The target was the SCO2-like protein RC0042 from Rickettsia conorii, or possibly one domain of it. Its binding site consisted mostly of loops and strands, where aromatic side chains lay among polar and charged groups.

Target sequence: MRNNKNQMYIIKIFIALAMITGIIFLCLLYSSLTPSKLKIGVKTSNMDDSPKIKFTLIDQEGKKFDSTHLQGHLSLIYFGTTYSLYDNQTLKRVEDIIKILKKENILVQVVFITLDSEHDTSEVLKKYLEKIDDNFIGLTGRVEDIEQLADQFKVFFYTSKIFDVKTNKYELQHSNFVYLISSQGKFLKHYYLGLPKNG

Starting design, a helical minibinder of 91 residues: MSEEEKKELEKAIVKYLSKIKDEDEMILAVENLIEVAEKSDDPVEFLRVFKRAVLKLEEESKDDEFFYKLLKIIKKALEKKEKIFEAREKQ

Predicted starting complex, target first:
Amino acid sequence: MRNNKNQMYIIKIFIALAMITGIIFLCLLYSSLTPSKLKIGVKTSNMDDSPKIKFTLIDQEGKKFDSTHLQGHLSLIYFGTTYSLYDNQTLKRVEDIIKILKKENILVQVVFITLDSEHDTSEVLKKYLEKIDDNFIGLTGRVEDIEQLADQFKVFFYTSKIFDVKTNKYELQHSNFVYLISSQGKFLKHYYLGLPKNG
Amino acid sequence: MSEEEKKELEKAIVKYLSKIKDEDEMILAVENLIEVAEKSDDPVEFLRVFKRAVLKLEEESKDDEFFYKLLKIIKKALEKKEKIFEAREKQ
Repeated sequence: MRNNKNQMYIIKIFIALAMITGIIFLCLLYSSLTPSKLKIGVKTSNMDDSPKIKFTLIDQEGKKFDSTHLQGHLSLIYFGTTYSLYDNQTLKRVEDIIKILKKENILVQVVFITLDSEHDTSEVLKKYLEKIDDNFIGLTGRVEDIEQLADQFKVFFYTSKIFDVKTNKYELQHSNFVYLISSQGKFLKHYYLGLPKNG
Repeated sequence: MSEEEKKELEKAIVKYLSKIKDEDEMILAVENLIEVAEKSDDPVEFLRVFKRAVLKLEEESKDDEFFYKLLKIIKKALEKKEKIFEAREKQ
């Protein structure tokens, strides 16, 4: 019953977003009738062949991992923390999906990026991911570098004023989309793979 | 939510939305915020704080006609959603 109520909210939000998307599409059509500064802009940017997504972080083995490590791989990227039950459940669903895709000869690199690098060190990430799938890559780093990468993916997160005694920290709230990234490092699509709150 | 939690959430949303450069990014950003609101303890209050953040950004973006129009459309959609949540919680 509460699950059906939440589904109605989600459906109505998507309808509102679809209406907004329609307005944006009409605006883009009007723009495309103008000889394109857009096309000229794309041409002038071709001196930089770097991937659209740029970052440098540290993996669970303590090694540098940057955006060039996405090249040559179809990647699923997920932002979260090691102490969130919700994030743990999402990563287990990702593992189930990856195993199905592997049976179809579709290989996907899974990259988990912590939003709380002070708690989630390389050693913490390594122990965490070994319990889920030891082929998953876990990334941590400086707070500034995490924030800049999250901004590129439009991940919303903030530390609420609700104190969590178990972690001795204020609770971190964040959005839970999984992002599909091409072998050229370009954003393709995002998915919601989480369970309903009261499923 | 306490008043302090509302102010911190508003600041976080303002900071997050102020970095949006185009329409595709705004759509993704709105989807992310709505997803967090649905999982919050009080989705109606979250959407009210979201609306306040949008109004603050609307004031700051008056010189960007396109962004201003997009934010007005989002604000209207959020107002409709807030009323739906309120009606359901009183039932």

All effects on binding were judged by computation from predicted structures, and neither was measured. Each trial altered the best design so far, called the reference.

## Trial 1: position 34

The variant with I to W at position 34 was predicted to bind about as well as the reference. Neither side chain at this helix 2 position kept a consistent contact with the target, which may explain why the extra bulk mattered little. The change was not kept.

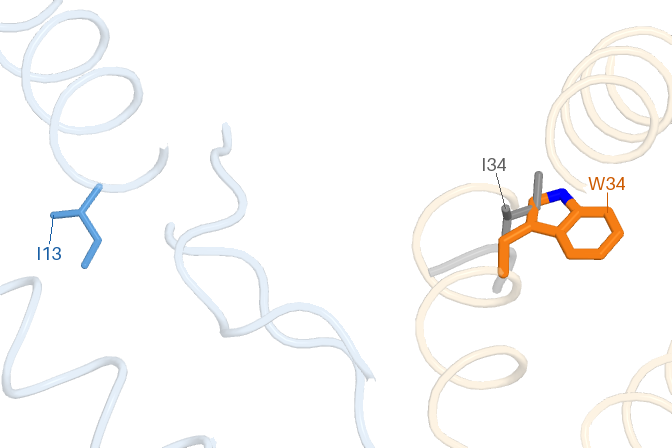
I to W at position 34 near target I13, with the old side chain gray, the new one orange and target residues blue. These views use one predicted model apiece and draw its polar contacts as dashes; the description keeps to bonds found in a majority of the models.

## Trial 2: positions 32 and 88

With N to F at position 32 and R to K at position 88, the binder was modelled as a looser partner. Binder N32, in helix 2, had hydrogen-bonded to target S175, Y179 and the backbone of K154, whereas R88 in helix 4 had no lasting contact. The variant could not be placed reliably. A large ring may have suited the polar site poorly, but the changes were not tested separately, and both were dropped.

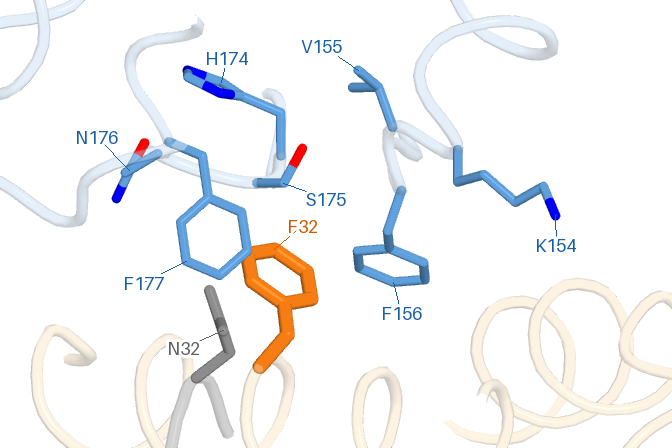
N to F at position 32, with target K154, V155, F156 and H174 through F177.

## Trial 3: position 13

Changing I to L at position 13 seemed to do nothing to predicted binding. Binder I13, in helix 1, had rested against target F156. Leucine could plausibly offer a similar hydrophobic surface, but the variant's placement was too uncertain to confirm this. I13 was retained.

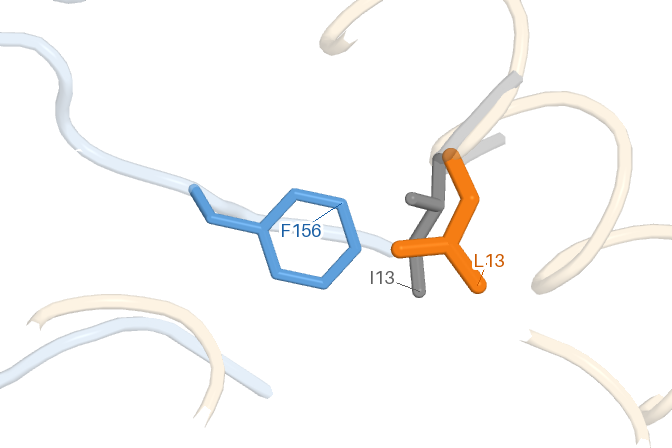
I to L at position 13, beside target F156.

## Trial 4: position 39

With K to N at position 39 included, the binder was expected to track the reference closely. Binder K39, in helix 2, had touched target Y86 and hydrogen-bonded to N176 and K197. The shorter asparagine engaged only K197, bonding to its backbone, so the lysine's reach appeared dispensable. The reference stayed as it was.

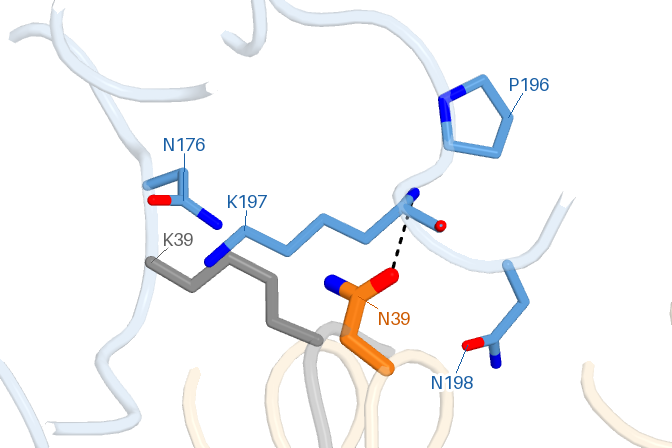
K to N at position 39, with target N176, P196, K197 and N198.

## Trial 5: position 88

The computed affinity with R to I at position 88 roughly equalled that of the reference. The arginine had made no regular contact, while the isoleucine met target Y9 and I13 as the binder moved. These hydrophobic contacts outside the main site brought no evident benefit, and the change was set aside.

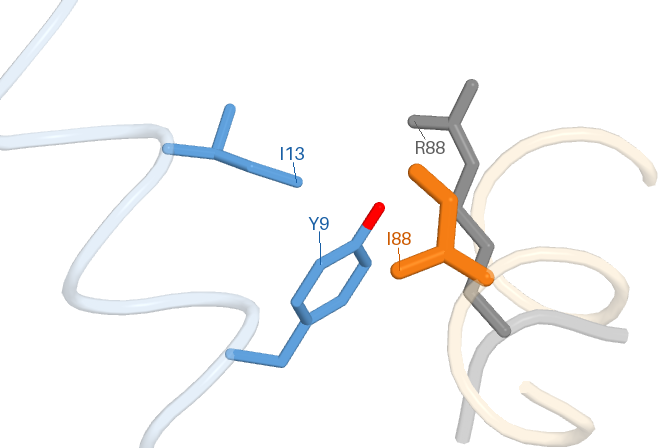
R to I at position 88, with target Y9 and I13.

## Trial 6: positions 16 and 39

Introduced together, Y to F at position 16 and K to N at position 39 improved predicted binding. Binder F16, in helix 1, kept the tyrosine's packing against target K154, V155 and F156 but lacked its hydrogen bond to the K154 backbone. Binder N39 only grazed the target. Since the change at 39 had been neutral alone, removing the hydroxyl was the likelier cause. Both changes were carried forward.

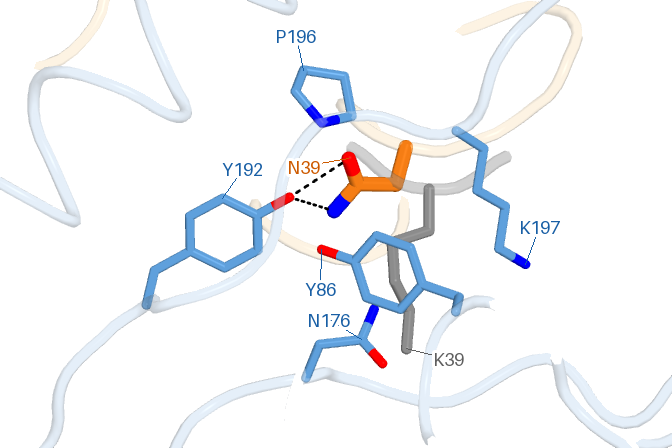
K to N at position 39, with target Y86, N176, Y192, P196 and K197.

## Trial 7: positions 31 and 36

The variant with E to I at position 31 and V to S at position 36 was predicted to be severely compromised. In helix 2, E31 had hydrogen-bonded to target H190 and lain against F177, while V36 had covered target F156, H174 and S175. No dependable arrangement emerged for the variant. Losing the polar bond, the hydrophobic cover or both could have been responsible, and neither change was kept.

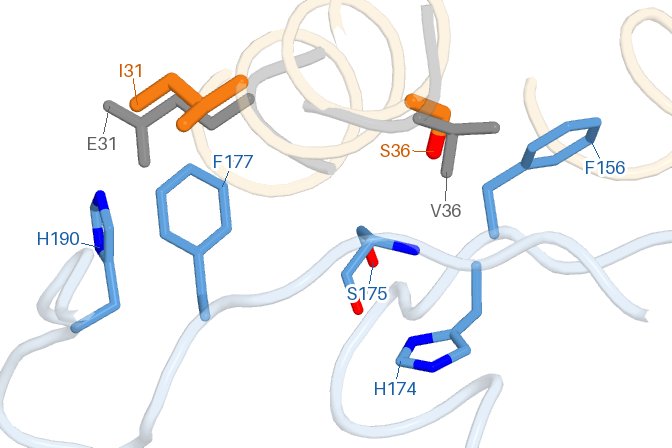
E to I at position 31 and V to S at position 36, with target F156, H174, S175, F177 and H190.

## Trial 8: position 31

With E to N at position 31, the binder was modelled as an essentially unchanged partner. Asparagine lost the bond to target H190 and only brushed F177, suggesting that the bond was not essential. This pointed toward position 36 in the previous trial, although isoleucine at 31 might have carried its own penalty. E31 was retained.

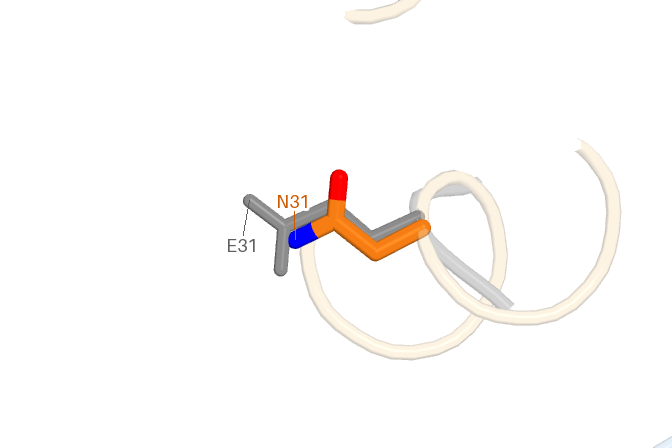
E to N at position 31, with no target residue near enough to be drawn.

## Trial 9: position 35

Changing E to N at position 35 seemed to help predicted binding. The glutamate, in helix 2, had lain against target S175, F177 and Y192. Asparagine kept the F177 contact and hydrogen-bonded to the backbone of target N176. A short, neutral amide probably suited this partly aromatic surface better than a carboxylate. The variant became the reference.

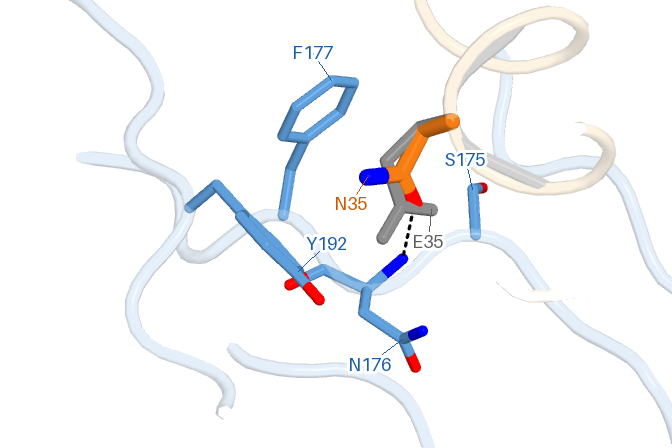
E to N at position 35, with target S175, N176, F177 and Y192.

## Trial 10: position 16

With F to Y at position 16 included, the binder was expected to underperform the reference. Both rings contacted target K154 and F156, and tyrosine regained its bond to the K154 backbone. That bond may not have repaid the cost of accommodating a hydroxyl and removing it from water. This single reversal supported the reading of trial 6, and F16 stayed.

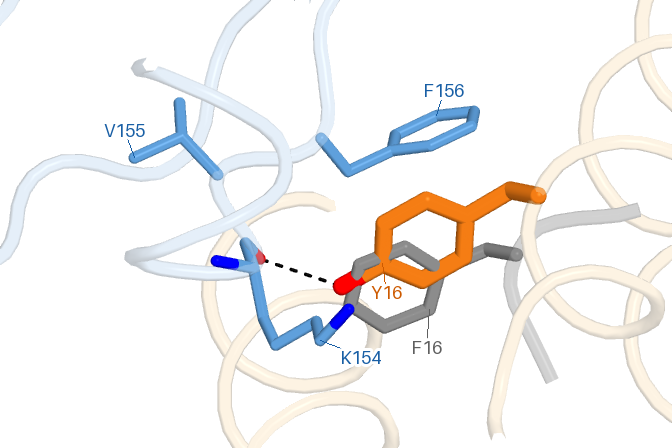
F to Y at position 16, with target K154, V155 and F156.

## Trial 11: position 33

The computed affinity with L to I at position 33 exceeded that of the reference. Both side chains reached from helix 2 to target F156, but the binder resettled, adding a salt bridge from its K19 to target D151 and a contact from its N35 to target Y192 while losing some others. Branching nearer the backbone may have adjusted the fit around the ring. The change was adopted.

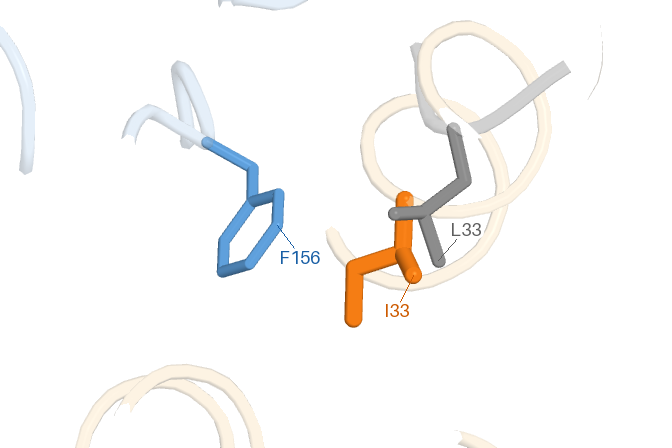
L to I at position 33, beside target F156.

## Trial 12: positions 16 and 28

Introduced together, F to T at position 16 and L to Y at position 28 had little effect on predicted binding. The small threonine retained target F156 but lost K154 and V155. In helix 2, tyrosine met target K154 and H190, as leucine had. The larger residue might have offset the smaller, but neither was tested alone, and neither was kept.

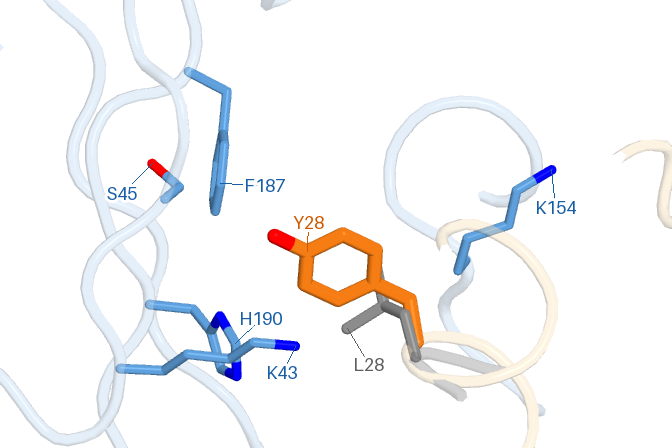
L to Y at position 28, with target K43, S45, K154, F187 and H190.

## Trial 13: positions 28 and 32

The variant with L to N at position 28 and N to A at position 32 was predicted to be about equivalent to the reference. Binder N28 still touched target K154 but not H190, and A32 gave up the hydrogen bonds to target K154, S175 and Y179. The contacts did not explain this tolerance, though it suggested that bulk mattered more than lost bonds in trial 2. The reference was unchanged.

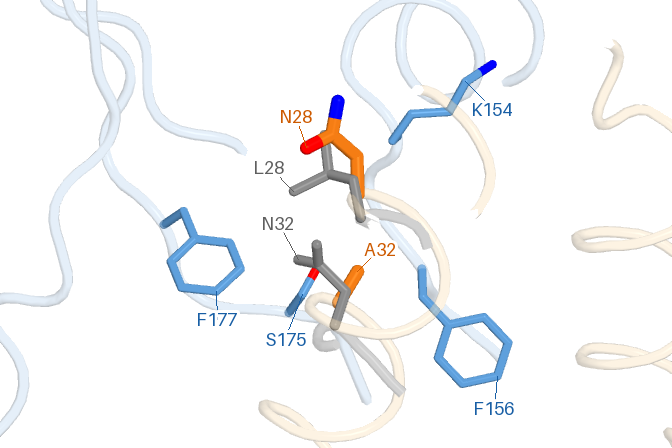
L to N at position 28 and N to A at position 32, with target K154, F156, S175 and F177.

## Trial 14: position 12

With A to V at position 12, the binder was modelled as neither a tighter nor a looser partner. Alanine in helix 1 had met target F156 and Y158, while valine met only F156. The added bulk was apparently tolerated without benefit, and A12 remained.

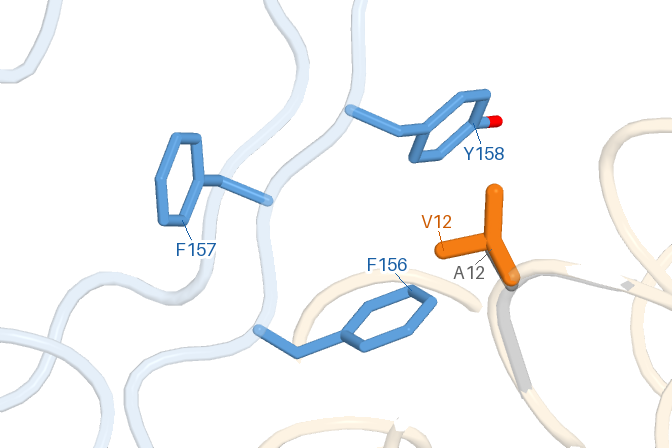
A to V at position 12, with target F156, F157 and Y158.

## Trial 15: position 76

Changing K to P at position 76 seemed to help predicted binding. Neither residue, in helix 4, was in sustained contact with the target, so the contacts offered no explanation. Proline can bend or break a helix and may have acted indirectly, as the binder's placement also moved. The change was kept.

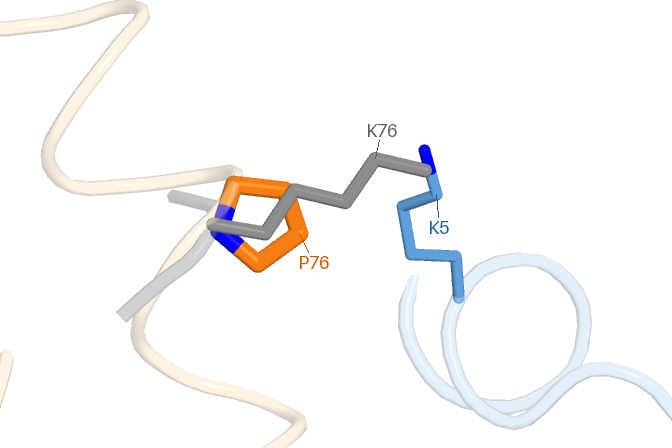
K to P at position 76, with target K5.

## Final design and target preferences

The best design came from trial 15 and was predicted to bind far better than the start. It carried Y to F at position 16, L to I at position 33, E to N at position 35, K to N at position 39 and K to P at position 76.

Final sequence: MSEEEKKELEKAIVKFLSKIKDEDEMILAVENIINVAENSDDPVEFLRVFKRAVLKLEEESKDDEFFYKLLKIIKPALEKKEKIFEAREKQ

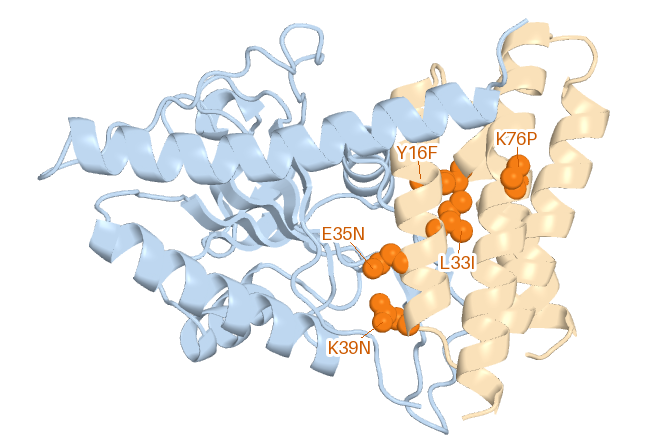
The final complex, with the target pale blue, the binder pale orange and side chains that differ from the start as orange spheres.

The predictions favored a hydrophobic face on helices 1 and 2, with binder L9, A12, I13, F16, I33 and V36 surrounding target F156. Phenylalanine was preferred to tyrosine at 16, and isoleucine to leucine at 33. Beside this face, a neutral amide at 35 suited the target loop from S175 to F177. Binder N32 also bonded to that loop, although alanine was tolerated in a paired change. At the edges, binder K19 and E25 formed salt bridges with target D151 and K154, respectively, and positions 28, 31 and 39 accepted some substitution.

The predictions argued against tyrosine at 16 and, on the weaker evidence of paired changes, against a bulky ring at 32 or serine at 36 combined with isoleucine at 31. Overall, they appeared to favor a good fit around target F156 over simply adding hydrogen bonds.